This target is a bacterial single-stranded DNA-binding protein from Negativicoccus succinicivorans, of a family that coats and protects exposed DNA strands. The sequence shown may be one domain of it.

Target sequence: MNEVTLVGAIDGEIKAFQGERSTKASFRLVTSRTFNGKEFSDRHNIVLWGDKAQAAADHLTAGDVVMVKGRIGTRKYTKKDGTDAYITEITAYGIYKEVVGTNTNRDEVKVKASGLLKVNDEDIPF

The site is a mostly stranded surface that mixes aromatic and charged residues. Trp49, Phe17 and Tyr77 offer broad nonpolar faces. Around them lie positive residues such as Arg21, Lys24 and Arg75, and negative ones such as Glu20 and Asp51.

The binder is an 85-residue minibinder. Its helix 1, helix 3 and helix 4, with the loop before helix 4, face the target.

Starting binder sequence: SEESELLSELGQFAQLFAQGNLSDAEMRRLVRRLARSPRRRRIVLDLLRDFRRDMEKFATDPREESLAEAFAEFARRAMAFLASQ

Predicted structure:
């Protein structure tokens, strides 16, 4: 099983590309936690394709809090200096923006599916 | 749209391929499922051809170049398989 669920803030620009038939979007997601009074942050590379990529490019921006559901994978590439490096990416099959104005005194943050980015009700099996 | 959904699926498969996480048998099974009708088969073949071309345009740095190369190979294999059906 390879499933990842992350909740965090979009860090920096959402890179979007619209080819003739291709739509891709990528961005970094920052997740944070506190341990022993210190804050730790992790940055994650998110990739979206098709309708979800277009929706992200159209409706999301830096600083937005989102939930990402996807698969994590690592691939090798060659850097400009000729050395090998690895990139870990999350290929998202679901992305959800936190509903604005949902304020409670609960410690748990509930992430709701918005009208922004929806999983198709007739999902094609993957 | 149907084309956009098929593109999303193909992009996810190509990402798995680029990561070394998609066997040839798995690729063939998944692609056959997407191309389960003559209409869908034509759409999938068109998307794979354009997908390979479009990914070359994405390549602005070494990470994207590596991804584009893997996607081109994925598309080549998927198209060859569909042509054999």
């Amino acid at each position: 099983m390879n499933e990842v669920t992350l909740v965090g803030a979009i860090d920096g620009e959402i890179k979007a590309f619209q080819g003739e038939r291709s739509t891709k979007a990528s961005f970094r997601l920052v997740t944070s936690r506190t341990f022993n009074g210190k804050e730790f942050s992790d940055r994650h590379n998110i990739v979206l394709w098709g309708d979800k990529a277009q929706a992200a490019a159209d409706h999301l921006t830096a600083g937005d809090v989102v939930m990402v559901k996807g698969r994590i994978g690592t691939r090798k590439y060659t850097k400009k200096d000729g050395t090998d490096a690895y990139i870990t990416e999350i290929t998202a099959y679901g992305i959800y923006k936190e509903v604005v104005g949902t304020n409670t005194n609960r410690d748990e943050v509930k992430v709701k599916a918005s009208g922004l980015l929806k999983v198709n009700d007739e999902d094609i099996p993957f | 749209s149907e084309e956009s959904e098929l593109l999303s699926e193909l992009g996810q498969f190509a990402q798995l391929f680029a990561q070394g996480n998609l066997s040839d048998a798995e690729m063939r099974r998944l692609v056959r499922r997407l191309a389960r009708s003559p209409r869908r088969r034509r759409i999938v073949l068109d998307l794979l051809r354009d997908f390979r071309r479009d990914m070359e345009k994405f390549a602005t740095d070494p990470r994207e170049e590596s991804l584009a190369e893997a996607f081109a190979e994925f598309a080549r294999r998927a198209m060859a398989f569909l042509a054999s059906q």

In the starting model, binder Phe51, Met55, Phe58 and Phe71 gather on target Trp49, while binder Glu3 and Asp50 pair with target Arg21. Structures and outcomes alike are computed: each verdict is a predicted change in binding, not something measured, and whether any design really binds is unknown.

### Glutamine at 3 and 47

This variant puts glutamine in place of Glu3, which forms a salt bridge with target Arg21 from helix 1, and glutamine in place of Leu47, which rests on Arg21 from helix 3.

Predicted binding outlook for the pair: likely neutral. The running best stays as it was. Gln3 has no steady contact, and Gln47 only grazes Arg21 and Ser22. Asp50 still pairs with Arg21, which may cushion the loss of one charge.

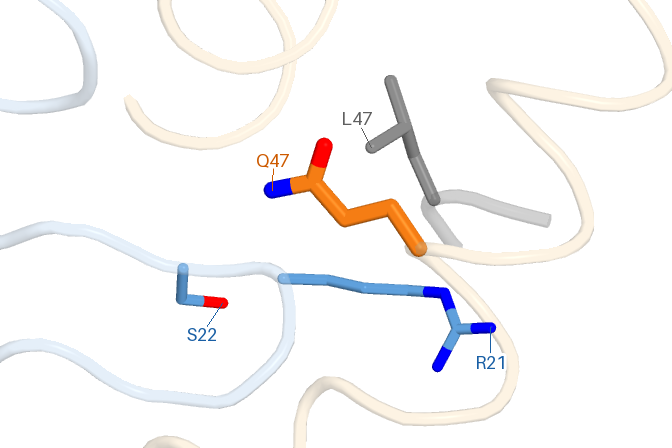
Glutamine in place of Leu47, near target Arg21 and Ser22, with the old side chain gray, the new one orange and the target's residues blue. These views use one predicted model apiece and draw its polar contacts as dashes; the description keeps to bonds found in a majority of the models.

### Glutamate at 1, arginine at 7

Glutamate replaces Ser1, which lightly brushes target Asp51, and arginine replaces Leu7, a helix 1 residue lying against target Ser22 and Gly50.

Logged: both mutations. Predicted affinity for the target: worsened. Neither is kept. The model finds no reliable placement for the variant, so there are no new contacts to read. Arginine at 7 would bring positive charge towards Arg21, a plausible source of repulsion.

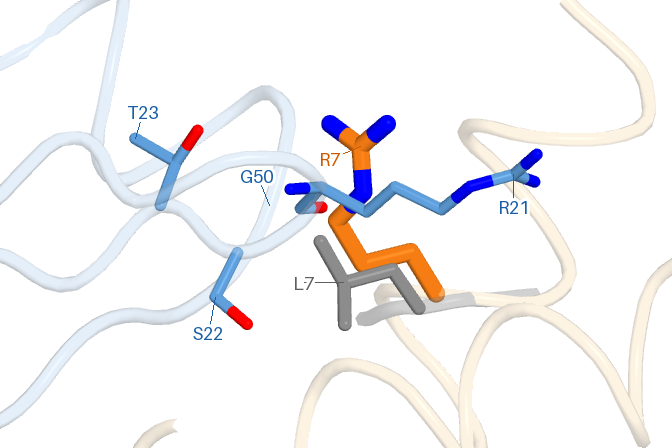
Arginine in place of Leu7, laid onto the earlier design's pose, near target Arg21, Ser22, Thr23 and Gly50.

### Asparagine at 12, tyrosine at 13

Asparagine takes the place of Gln12, which sits on target Thr91 from helix 1. Tyrosine takes the place of its neighbor Phe13, which has no steady target contact.

By prediction, this variant binds the target just like the running best, which is unchanged. Asn12 still rests on Thr91, and Tyr13 still touches nothing steadily. Asparagine is shorter than glutamine but carries the same polar group, which fits the small effect.

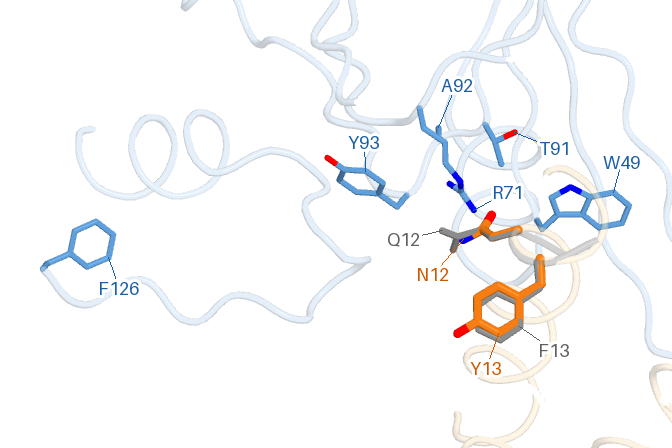
Asparagine in place of Gln12 and tyrosine in place of Phe13, with target Trp49, Arg71, Thr91, Ala92, Tyr93 and Phe126.

### Methionine at 58 and 63

Methionine replaces Phe58, a helix 3 residue against target Phe17, Lys24 and Trp49. It also replaces Arg63, a loop residue that lies on Tyr77 and Ile87 while its backbone hydrogen-bonds to Arg75.

With both mutations present, predicted binding to the target appears unaffected, and neither is carried forward. Met58 keeps only Phe17, while Met63 keeps all its contacts. Methionine is also nonpolar, so it may serve adequately at both places.

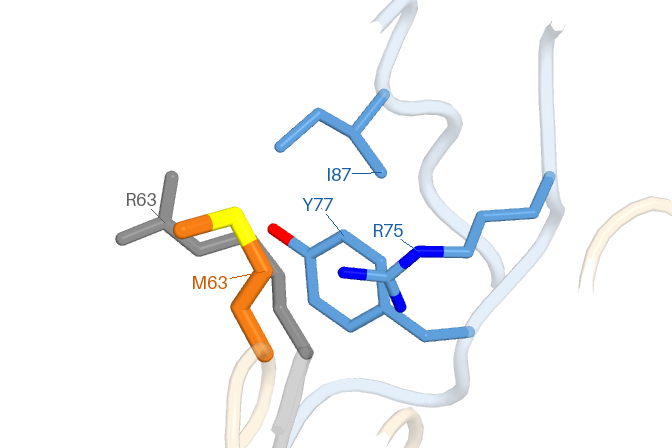
Methionine in place of Arg63, near target Arg75, Tyr77 and Ile87.

### Arginine at 18, asparagine at 19

Near the end of helix 1, arginine replaces Ala18, which just reaches target Arg75, and asparagine replaces Gln19, which sits on target Gly73.

With these mutations in place, predicted binding is far weaker than for the running best, which stands. The variant has no trustworthy modelled pose. Arginine at 18 would face Arg75, so like charges may clash, though the shorter Asn19 could share the blame.

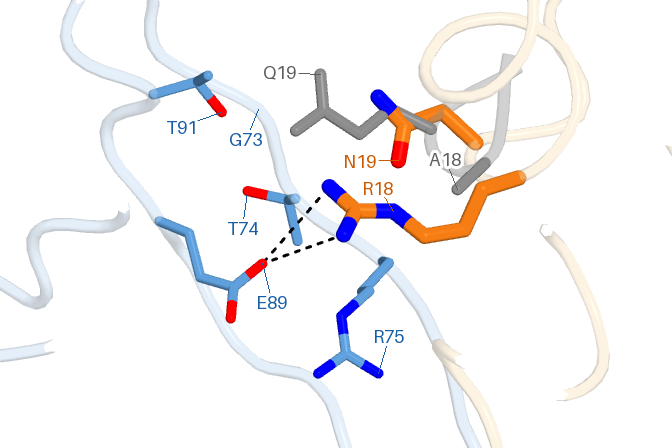
Arginine in place of Ala18 and asparagine in place of Gln19, near target Gly73, Thr74, Arg75, Glu89 and Thr91.

### Aspartate at 16, leucine at 71

Aspartate replaces Leu16, a helix 1 residue with only a faint contact to target Arg71. Leucine replaces Phe71, which lies against target Trp49 from helix 4.

Against the running best, this variant wins on predicted affinity, and both mutations are carried forward. Asp16 now forms a salt bridge with Arg71, Leu71 still covers Trp49, and Gln15 gains a hydrogen bond to Trp49. Opposite charges at 16 may help, but the two mutations are not separated.

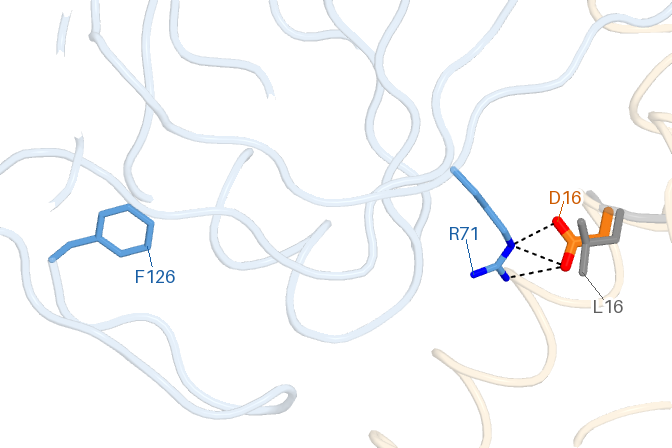
Aspartate in place of Leu16, with target Arg71 and Phe126.

### Phenylalanine at 12, methionine at 58

Phenylalanine replaces Gln12, which now touches target Thr91 and Tyr93. Methionine again replaces Phe58, which lies on Phe17 and Lys24.

Predicted binding outlook: likely positive, and both mutations join the running best. Phe12 adds Arg71 to its contacts, Met58 keeps both of its own, and Glu64 gains a salt bridge with Lys24. An aromatic ring at 12 plausibly suits Tyr93, although its share of the gain is not isolated.

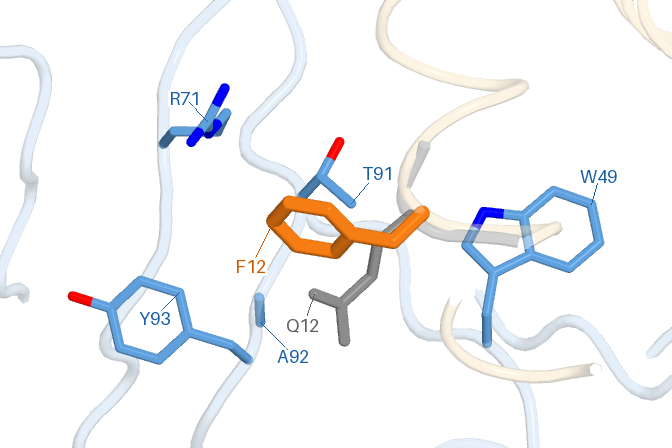
Phenylalanine in place of Gln12, with target Trp49, Arg71, Thr91, Ala92 and Tyr93.

### Glutamate at 63, phenylalanine at 71

Glutamate replaces Arg63, now close to the like-charged target Lys15. Phenylalanine returns in place of Leu71, on Trp49.

Logged: both mutations. Predicted affinity for the target: worsened, so neither is kept. Glu63 forms a salt bridge with Arg75 but also sits near the like-charged Glu89, a possible cost. Phe71 still covers Trp49, and the contacts do not fully explain the loss.

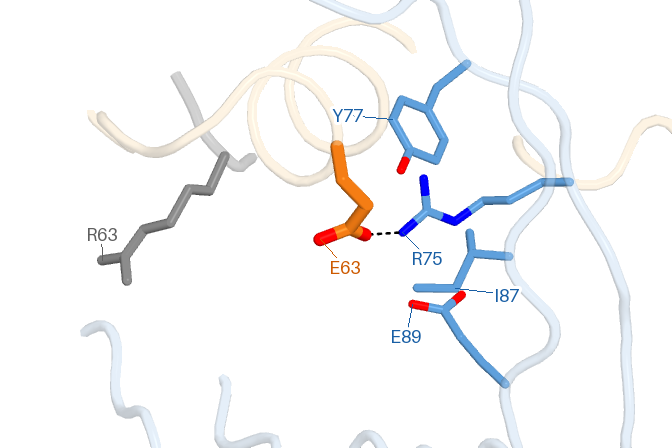
Glutamate in place of Arg63, with the old binder laid onto the new pose, near target Arg75, Tyr77, Ile87 and Glu89.

### Arginine at 5, phenylalanine at 71

Arginine replaces Glu5, a helix 1 residue without a steady target contact, and phenylalanine again replaces Leu71 at Trp49.

By prediction, this variant binds the target more loosely than the running best, which remains in place. Arg5 makes no steady contact, Phe71 still meets Trp49, and Pro62 even gains contacts with Tyr77, Lys79 and Lys80. Nothing in the contacts accounts for the drop.

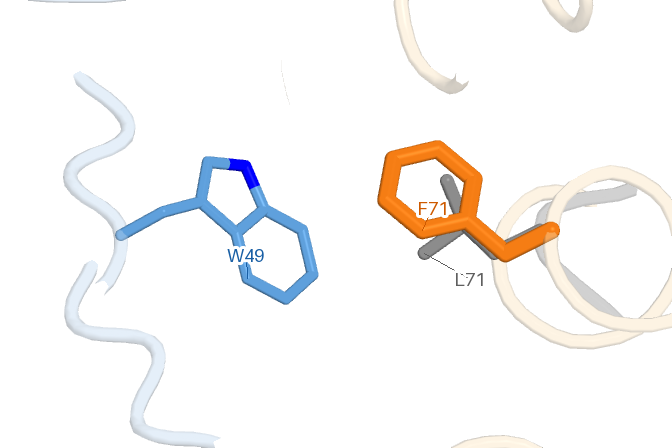
Phenylalanine in place of Leu71, against target Trp49.

### Tryptophan at 12, lysine at 18

Tryptophan replaces Phe12, which lies on target Arg71, Thr91 and Tyr93. Lysine replaces Ala18, which skims Arg75.

With both present, predicted binding to the target appears greatly diminished, and neither is kept. The binder shifts on the target: Trp12 lands on Glu122, Asp123 and Ile124, and Gln15 loses its hydrogen bonds to Trp49 and Glu89. Tryptophan may simply be too large for the spot phenylalanine fills.

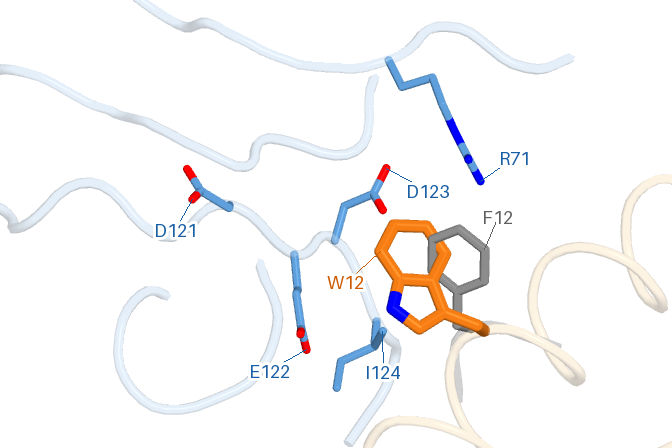
Tryptophan in place of Phe12, with the old binder laid onto the new pose, near target Arg71, Asp121, Glu122, Asp123 and Ile124.

### Asparagine at 11, tryptophan at 16

Asparagine replaces Gly11, which has a glancing contact with target Trp49, and tryptophan replaces Asp16, which forms the salt bridge with Arg71.

With these mutations in place, predicted binding is about the same as for the running best, which does not change. Asn11 rests on Trp49, Trp16 has no steady contact, and Phe12 lets go of Thr91 and Tyr93. The new contact at 11 may offset those losses.

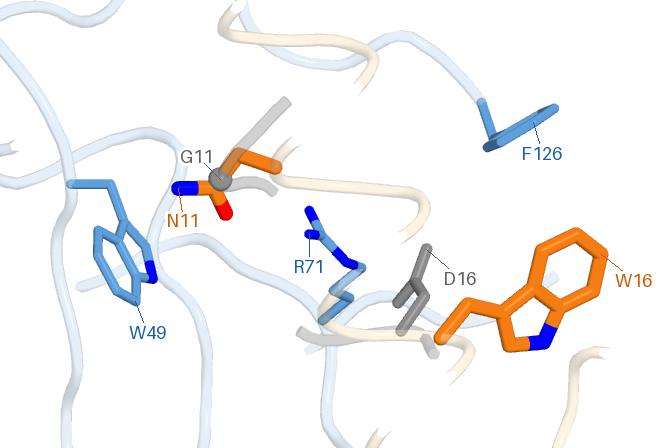
Asparagine in place of Gly11 and tryptophan in place of Asp16, with target Trp49, Arg71 and Phe126.

### Asparagine at 4, arginine at 19

Asparagine replaces Ser4, which hydrogen-bonds to target Asp51, and arginine replaces Gln19, on Gly73.

Against the running best, this variant loses heavily on predicted affinity, and both mutations are dropped. Asn4 has no steady contact. Arg19 keeps Gly73 and adds a hydrogen bond to Thr91, but Gln15 loses its bonds to Trp49 and Glu89. The lost polar contacts may explain part of the fall.

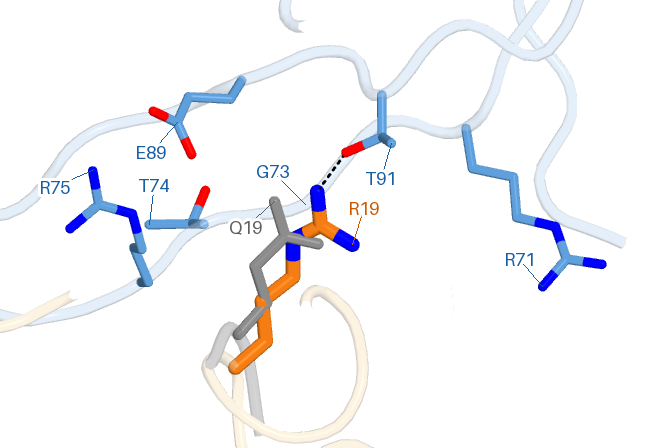
Arginine in place of Gln19, near target Arg71, Gly73, Thr74, Arg75, Glu89 and Thr91.

### Aspartate at 15, phenylalanine at 67

Aspartate replaces Gln15, which hydrogen-bonds to target Trp49 and Glu89 and lies on Thr91. Phenylalanine replaces Leu67, a helix 4 residue on Arg75.

Predicted binding outlook: likely negative, and the running best holds. Asp15 bonds to Trp49 and Thr91 but no longer to Glu89, and Phe67 stays on Arg75. Negative aspartate is a poor partner for negative Glu89, a likely but unisolated cause.

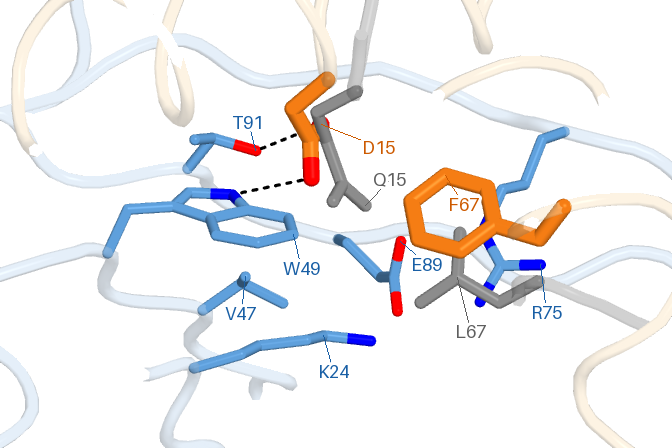
Aspartate in place of Gln15 and phenylalanine in place of Leu67, near target Lys24, Val47, Trp49, Arg75, Glu89 and Thr91.

### Alanine at 19, asparagine at 50

Alanine replaces Gln19, on target Gly73, and asparagine replaces Asp50, the helix 3 partner of Arg21 in a salt bridge.

Logged: both mutations. Predicted affinity for the target: worsened, and neither is carried forward. Ala19 only grazes Thr74 and Arg75. Asn50 still touches Arg21 but, being uncharged, cannot form the salt bridge; Asp46 forms one instead. Small Ala19 may therefore matter as much as the lost charge.

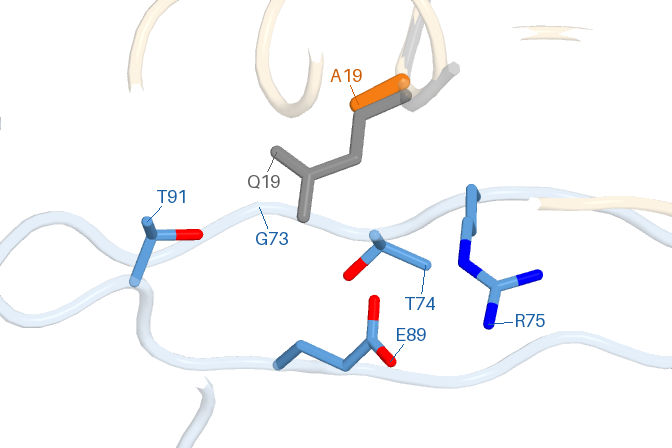
Alanine in place of Gln19, near target Gly73, Thr74, Arg75, Glu89 and Thr91.

### Arginine at 16, leucine at 64

Arginine replaces Asp16, and leucine replaces the loop residue Glu64. The old residues form salt bridges with target Arg71 and Lys24, respectively.

By prediction, this variant binds the target more tightly than the running best, and both mutations are carried forward. Arg16 lies along Arg71 despite the like charge, Leu64 settles on Phe126, and Gln19 gains a hydrogen bond to Glu89. Nonpolar leucine suits aromatic Phe126, which may outweigh the lost salt bridges.

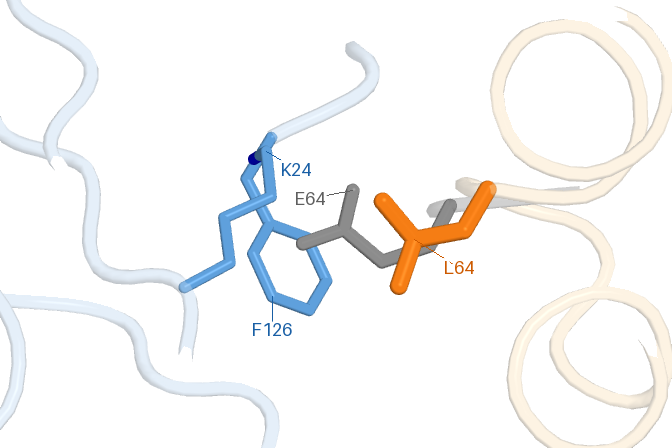
Leucine in place of Glu64, with target Lys24 and Phe126.

### Aspartate at 8 and 16

Aspartate replaces Ser8, which hydrogen-bonds to the backbone of target Asp51, and aspartate returns in place of Arg16, which lies on Arg71.

With both present, predicted binding to the target appears unaffected, and the running best is retained. Asp8 keeps its hydrogen bond and touches Gly50, but sits near like-charged Asp51. Asp16 regains its salt bridge with Arg71. Gains and costs may cancel.

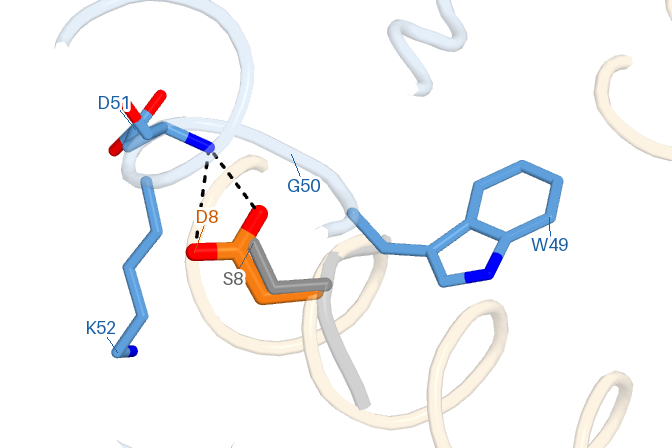
Aspartate in place of Ser8, near target Trp49, Gly50, Asp51 and Lys52.

### Asparagine at 51, arginine at 64

Asparagine replaces Phe51, a helix 3 residue on target Trp49, and arginine replaces Leu64, on Phe126.

With these mutations in place, predicted binding is far weaker than for the running best, and neither is kept. The model gives no dependable pose. Both swaps put polar side chains where nonpolar ones met aromatic rings, which may be why.

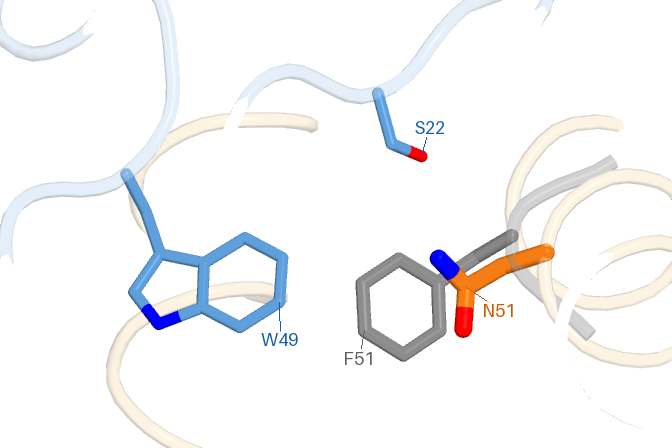
Asparagine in place of Phe51, laid onto the earlier design's pose, near target Ser22 and Trp49.

### The best design

The overall best is the variant that brought in Arg16 and Leu64. It also carries Phe12, Met58 and Leu71, and its predicted binding is far better than the starting design's.

Final binder sequence: SEESELLSELGFFAQRFAQGNLSDAEMRRLVRRLARSPRRRRIVLDLLRDFRRDMEKMATDPRLESLAEALAEFARRAMAFLASQ

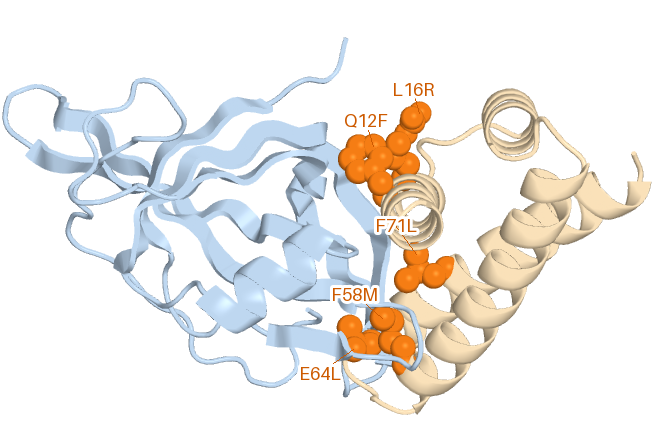
The whole final complex, with the target pale blue, the binder pale orange and the side chains that differ from the start shown as orange spheres.

### What this target wants from a binder

The predictions favor nonpolar side chains over the target's aromatic residues: Phe51, Met55 and Leu71 on Trp49, Met58 on Phe17, and Leu64 on Phe126. Position 12 favors phenylalanine, beside Tyr93 and Thr91; glutamine and asparagine seem tolerable there, while tryptophan appears in a variant that shifts and fares far worse.

Around this core, the predictions favor precise polar contacts. Asp50 pairs with Arg21, Asp54 hydrogen-bonds along Glu20 to Ser22, and Ser4 reaches Asp51. Gln15 and Gln19 both reach Glu89, and every variant that changes either one fares worse, though always alongside another mutation.

Some positions look forgiving. Position 16 accepts aspartate, tryptophan or arginine, so no single charge seems essential there, and losing Glu3 and Leu47 together costs little.

What to avoid, with the doubt that paired mutations leave, is added positive charge at 18 near Arg75, arginine at 7 or 64, glutamate at 63, and a polar residue in place of Phe51.